Q: The target is a response regulator transcription factor from Telluribacter, possibly just one domain of it: MSVILVYEDDLHLQELLIQVVRKEFTVCIGKNPQQMQEEVNEVGPALILLDNMMEADVAREVLADYRAETPSPIPVVLFTAHANGASIAEYIGADDYIAKPFQLLELRRKLRELAKKGQ

The starting design is a 70-residue minibinder: SGMVKKKVLKELKKILSEVKKKESVSKKEAAAIQVKLQALLRLVVKHGQVDDEILDEVEAIEIQVKKLVQ

The predicted pose of the binder on its target:
């Protein structure tokens, strides 16, 4: 079963994500997005789900460093309530975004598609 | 206990029944239904009572709304 590495501080949202995807994915909760390469190496995820936990300029540097340090980077998906989610994802260099609030059907469909790209 | 789950499930079943009676749903109505679904999901998650029965009912509503949205 493919693993999703999730960077999310909201414990209730973590639990919701775990339950929504549990038939198809194992969720691993990331500890520190600034150590993304190390955590990806330990976990072996098919994709990364990154909440808006840090300033956009910081997130941009984190993703740039991750890609520079990782020969075969996996998809990074911004998970955001921000109205400008698409623009923020483009600015930070995320591969896609998922808006909050989300529909369960659309979340599952997008995660399936993105996890295949990371293979 | 599962009291919050039972109340939320009853409400979800009521929403599904009401949506199934409709011939169409506007985009504004669909958005309002989604906001209500998310509020109900937050409530069961807050009380540790989210499970497949709740999630299946939410999905059934989402499927029905998607068929009817104009």

Where do they meet?

A: The binder's second and third helices cover a hydrophobic patch that includes target Leu16, Val20, Leu104 and Leu105, along with the target's Pro101–Gln103 loop. Target Arg22, Glu106 and Arg108 offer charges around it. All structures and binding effects here are computational predictions, not laboratory measurements.

Q: Each round mutates the best design so far, the template. Does Gln34Lys/Glu59Lys push predicted affinity up or down?

A: Down, so the template stays. In helix 2, Lys34 loses the glutamine's hydrogen bond to the backbone of target Phe102. In helix 3, Lys59 replaces a salt bridge to target Arg108 with a nearby like charge. Either could hurt, and a new bridge from binder Arg42 to target Asp10 does not make up for the loss.

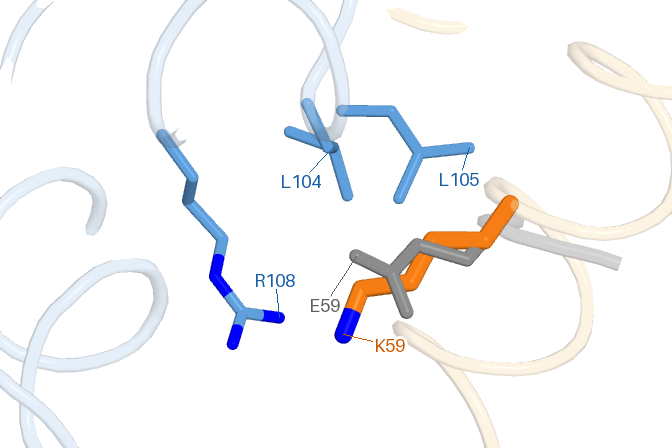
Glu59Lys beside target Leu104, Leu105 and Arg108, with the old side chain gray, the new one orange and target residues blue. Only one of the repeated predictions is pictured each time, with dashes for its possible hydrogen bonds; the description keeps to bonds found in a majority of the models.

Q: Is my colleague right that Met3Ala binds more poorly than the template?

A: No, predicted binding is comparable, and the mutation is not kept. Neither side chain at this helix 1 position has a lasting contact with the target.

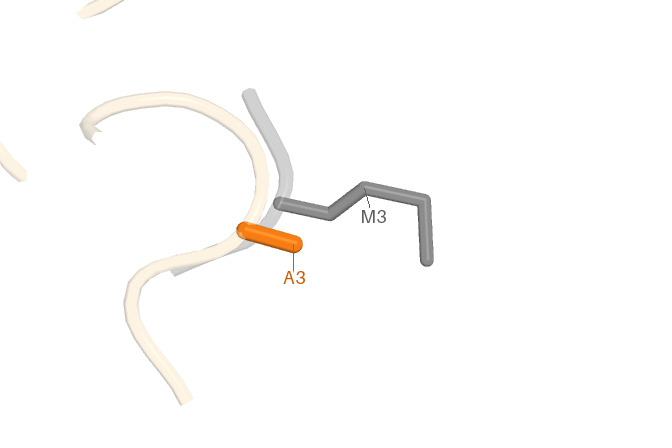
Met3Ala, with no target residue near enough to draw.

Q: Does Leu41Val/Glu62Asp weaken the interaction?

A: Yes, severely in the prediction, which no longer places the binder with any confidence. In the template, Leu41 in helix 2 grazes target Leu16 and Leu104, while Glu62 in helix 3 hydrogen-bonds to the backbone of target Leu104 and Leu105. Both replacements are a carbon shorter. Aspartate may fail to reach that backbone, but the valine could share the blame.

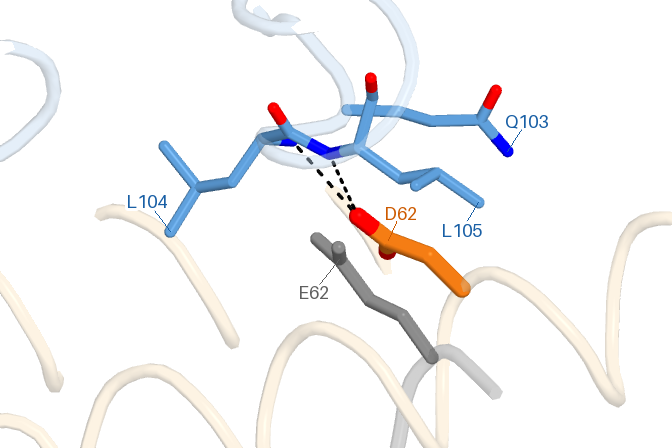
Glu62Asp with target Gln103, Leu104 and Leu105.

Q: Quick check on Gln38Asn/Asp56Asn: gain, loss, or wash?

A: A predicted gain, and this becomes the template. Asn38 in helix 2 keeps the glutamine's contact with target Pro101 and its hydrogen bond to the Phe102 backbone. Position 56 in helix 3 has no steady partner before or after. Binder Gln34 now also touches target Phe102, Leu41 settles against Leu16, and Arg42 pairs with Asp10. The shorter amide may seat helix 2 better, though the two mutations cannot be separated.

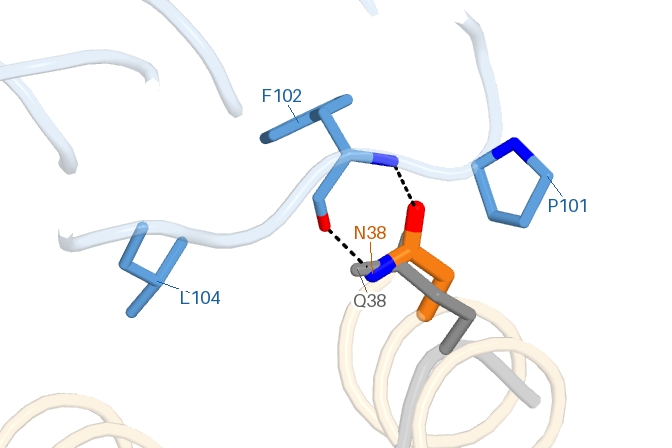
Gln38Asn with target Pro101, Phe102 and Leu104.

Q: Would Val45Trp/Asp52Gln count as affinity maturation?

A: No, it sharply erodes predicted affinity. Val45 in helix 2 nestles against target His12, Glu15 and Leu16. Tryptophan reaches Leu13 but leaves Glu15, and the binder's Arg42 bridge to Asp10 disappears, suggesting that the bulky ring shifts the helix. In helix 3, neutral Gln52 also forfeits the aspartate's salt bridges to target Arg22 and Lys23.

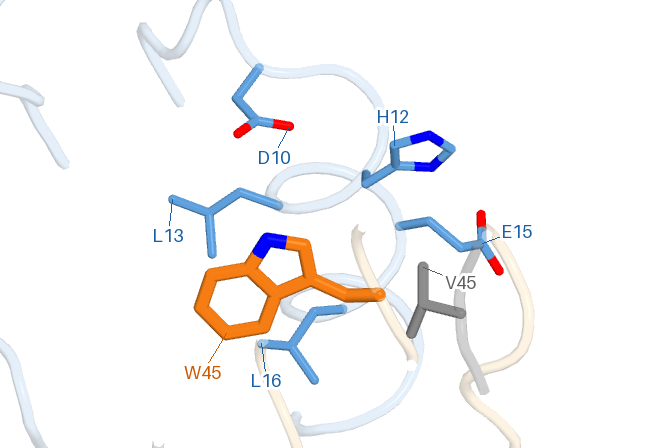
Val45Trp with target Asp10, His12, Leu13, Glu15 and Leu16.

Q: Which way does Glu59Tyr move affinity?

A: Neither way, the prediction suggests, so Glu59 stays. Tyrosine gives up the salt bridge to target Arg108 but hydrogen-bonds to it, and lies against Leu104 as well as Leu105. That looks like an even trade, so a negative charge seems optional here.

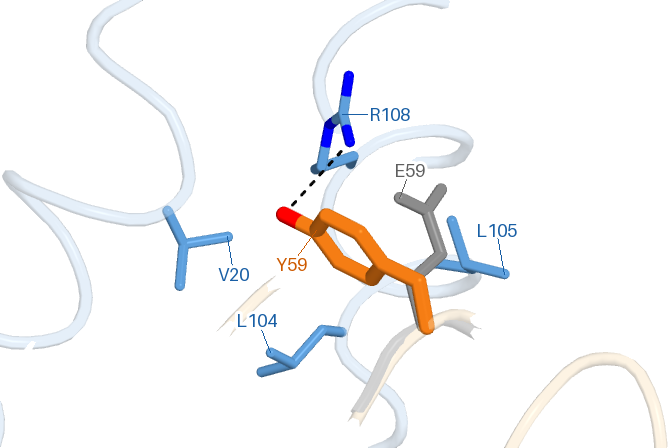
Glu59Tyr with target Val20, Leu104, Leu105 and Arg108.

Q: My colleague expects Val45Ile/Lys46Glu to bind more poorly than the template. Does it?

A: Yes, predicted binding is weaker. Ile45 meets the same target residues as valine, and its helix 2 neighbor Glu46 touches target His12 as lysine does. Binder Asn38 loses touch with Pro101, but the contacts explain little. The acid might be unwelcome near target Asp10 and Glu15.

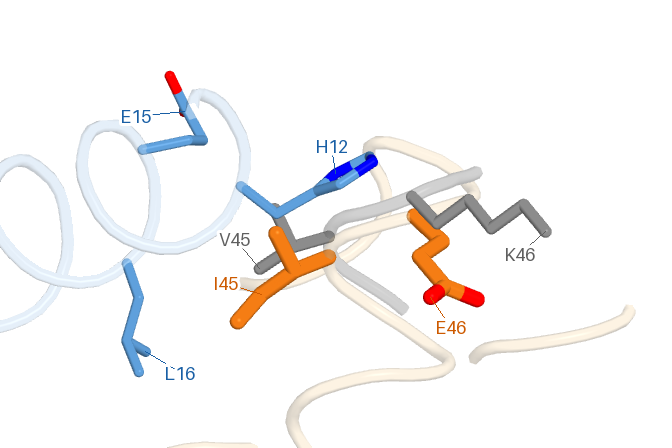
Val45Ile/Lys46Glu with target His12, Glu15 and Leu16.

Q: Does Val50Leu loosen the complex?

A: No, it is predicted to tighten, and Leu50 joins the template. This residue lies in the loop between helices 2 and 3, resting on target Gln19 both before and after. Leucine's longer reach may fill the space better, though it gains no new partner and binder Leu55 slips off target Val20.

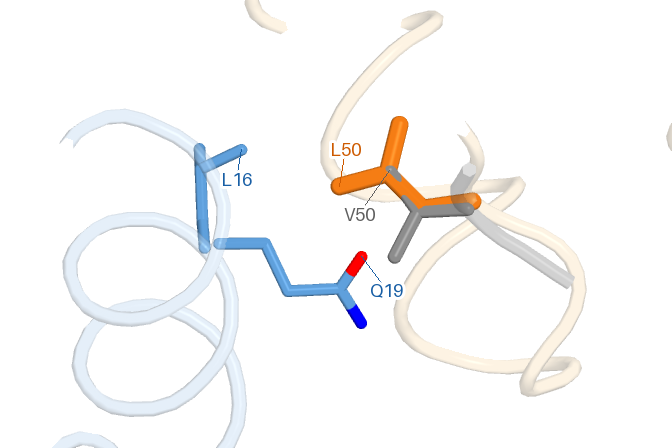
Val50Leu with target Leu16 and Gln19.

Q: Gain, loss, or wash for Val45Leu/Leu55Tyr?

A: A large predicted loss. Leu45 trades target His12 for Gln19. In helix 3, Leu55 only brushes the target, whereas tyrosine presses against Val20 and Leu104 and hydrogen-bonds to the Gln19 backbone. Meanwhile binder Leu41 leaves Leu16, Lys46 leaves His12, and Asp52 loses its bridge to Arg22. The added bulk may be displacing established contacts.

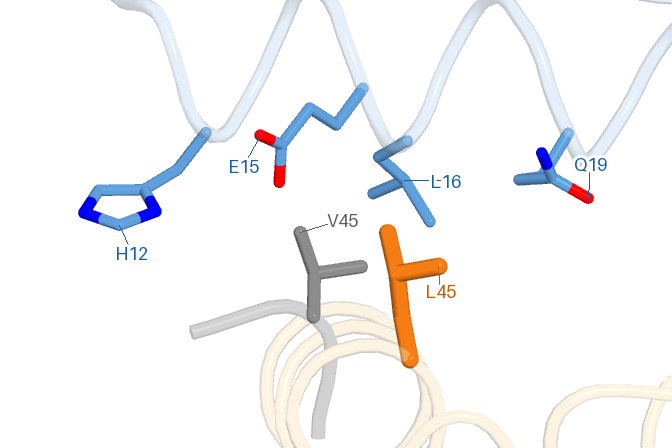
Val45Leu with target His12, Glu15, Leu16 and Gln19.

Q: Is Gln34Val/Lys66Gly an affinity-maturing change?

A: Yes, predicted affinity rises, and both mutations enter the template. Val34 still lies against target Pro101, Phe102 and Gln103, though without the glutamine's backbone hydrogen bond. A compact nonpolar group may suit those rings better. Lys66 in helix 3, which pairs with target Glu106 in the starting design, has no steady partner in the outgoing template, and neither does glycine. It could still contribute indirectly.

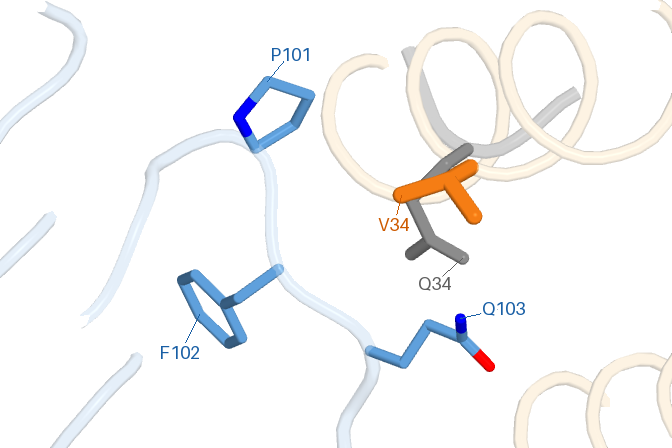
Gln34Val with target Pro101, Phe102 and Gln103.

Q: Does Val34Gln/Asn38Gln send affinity up or down?

A: Down, by the prediction, so Val34 and Asn38 remain. Restoring both glutamines brings back the hydrogen bond from position 34 to the target Phe102 backbone, while position 38 keeps its own. Extra hydrogen bonding is evidently not enough. The shorter pair seems to fit this loop better, perhaps because it has less flexibility to lose.

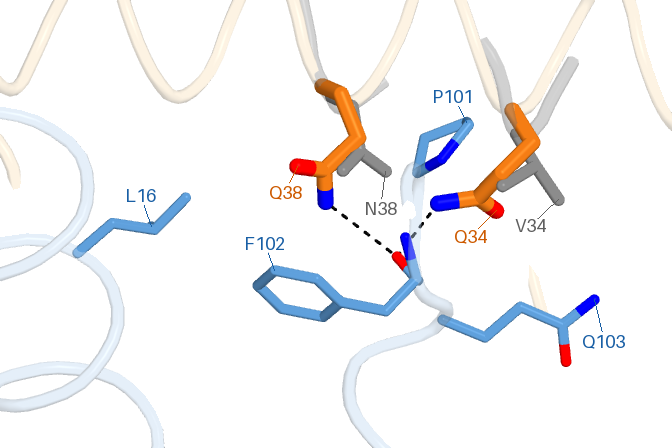
Val34Gln/Asn38Gln with target Leu16, Pro101, Phe102 and Gln103.

Q: Is Leu50Tyr a poorer binder than the template, as my colleague thinks?

A: Yes, far poorer in the prediction. Tyrosine keeps the contact with target Gln19 and adds Val20, so lost contacts do not explain it. Since leucine outperforms both valine and tyrosine, this loop position probably favors a medium-sized aliphatic group.

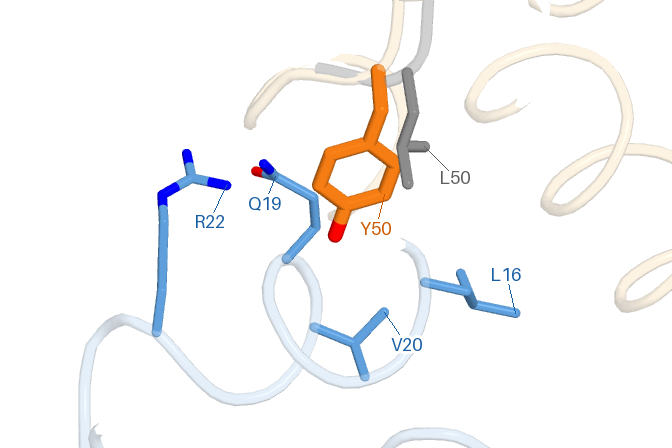
Leu50Tyr with target Leu16, Gln19, Val20 and Arg22.

Q: Does Leu37Gln weaken binding?

A: No, predicted binding is essentially unaffected, and the template stands. Although it is in helix 2, position 37 has no lasting target contact with either side chain. Binder Leu55 picks up target Leu104, to no evident benefit.

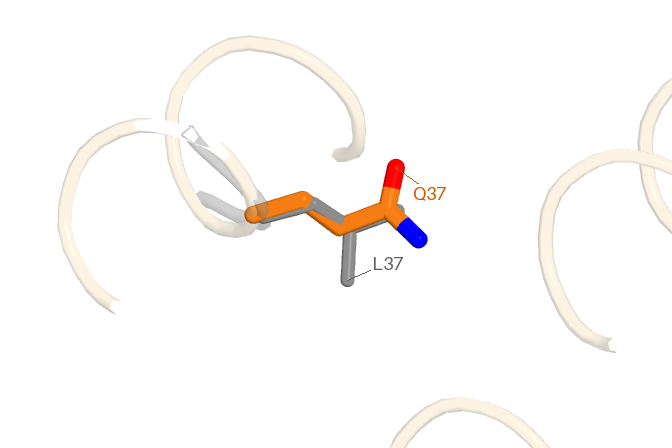
Leu37Gln, with no target residue near enough to draw.

Q: And Leu41Phe/Val45Asn: gain, loss, or wash?

A: A heavy predicted loss. Phe41 keeps target Leu16 and Leu104 and adds Phe102. Asn45 keeps Leu16 and hydrogen-bonds to the His12 backbone, but leaves Glu15. Binder Arg42 abandons its bridge to Asp10 for a contact with Leu16. The ring may crowd the hydrophobic center, or the polar amide may sit badly there.

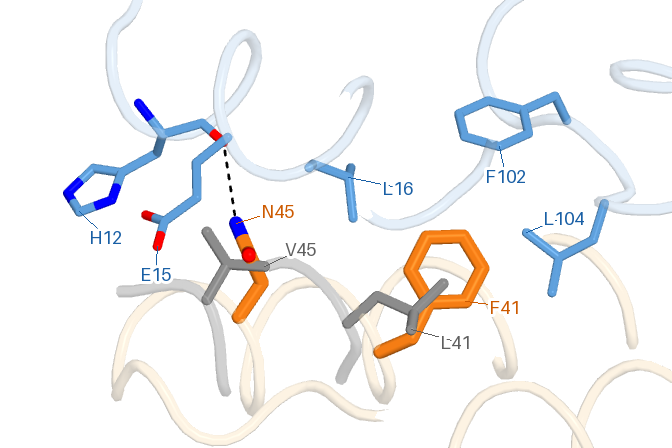
Leu41Phe/Val45Asn with target His12, Glu15, Leu16, Phe102 and Leu104.

Q: Would Val45Asn/Asp52Glu mature affinity?

A: No, predicted affinity stays flat, and neither is kept. Asn45 touches target Leu16 and hydrogen-bonds to the Glu15 backbone. The longer Glu52 switches its salt bridge from target Arg22 to Arg108 and touches Lys23. Helix 3 gains hydrophobic contacts, while binder Val34 loses Phe102 and Leu50 loses Gln19. Asparagine can therefore be tolerated at 45, which points toward Phe41 in the previous round, unless Glu52 compensates here.

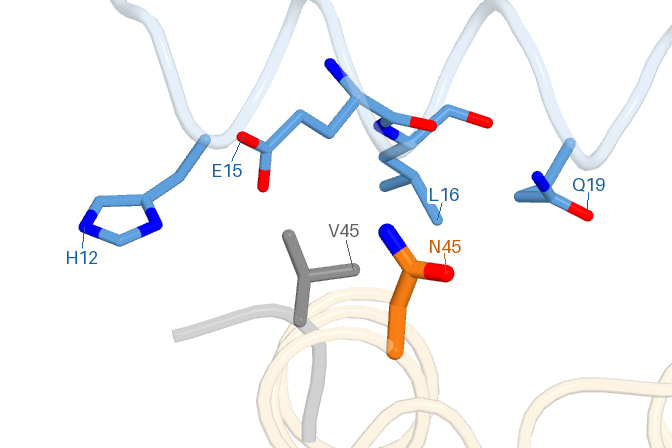
Val45Asn with target His12, Glu15, Leu16 and Gln19.

Q: Does Val58Tyr raise or lower affinity?

A: It lowers predicted affinity sharply. Both side chains at this helix 3 position rest on target Leu104. With tyrosine, binder Glu59 also touches Leu104, but Val34 loses Phe102. The ring is probably too large for the space valine fills.

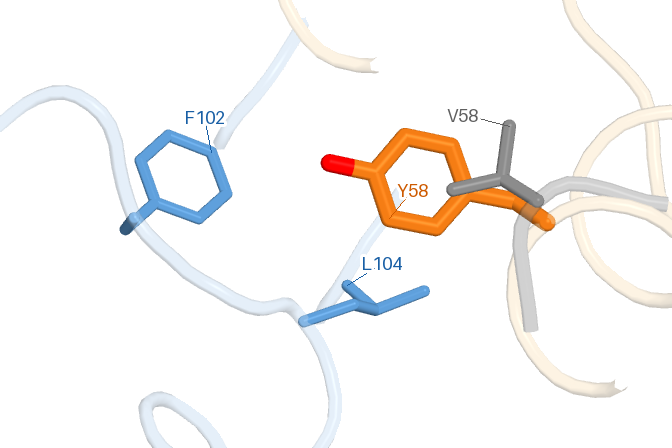
Val58Tyr with target Phe102 and Leu104.

Q: Which design comes out best overall?

A: The one carrying Gln34Val/Gln38Asn/Val50Leu/Asp56Asn/Lys66Gly. It is predicted to bind far better than the start, with a confidently modelled interface. Its sequence is: SGMVKKKVLKELKKILSEVKKKESVSKKEAAAIVVKLNALLRLVVKHGQLDDEILNEVEAIEIQVGKLVQ

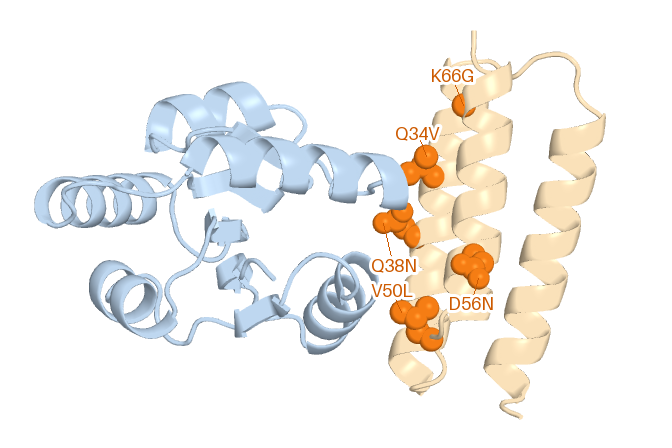
The final complex, with the target pale blue, the binder pale orange and side chains that differ from the start as orange spheres.

Q: What does this target want from a binder?

A: The predictions favor modest aliphatic side chains over its hydrophobic patch: binder Leu41 against target Leu16 and Leu104, Val45 by His12 and Leu16, Val58 on Leu104, Ile63 on Leu105, and Leu50 beside Gln19. Along the target's Pro101–Leu105 stretch, they favor the short pair Val34 and Asn38, with Asn38 and the long Glu62 hydrogen-bonding to the backbone.

Around the edge, binder Arg42, Asp52 and Glu59 pair with target Asp10, Arg22 and Arg108, although tyrosine serves about as well at 59. Positions 3 and 37 tolerate the changes tried.

The predictions disfavor aromatic rings at 50 and 58. On the less certain evidence of paired mutations, they also argue against rings at 41, 45 and 55, larger aliphatic groups at 45, an acid at 46, a positive charge facing Arg108, and shortening Leu41 and Glu62 together.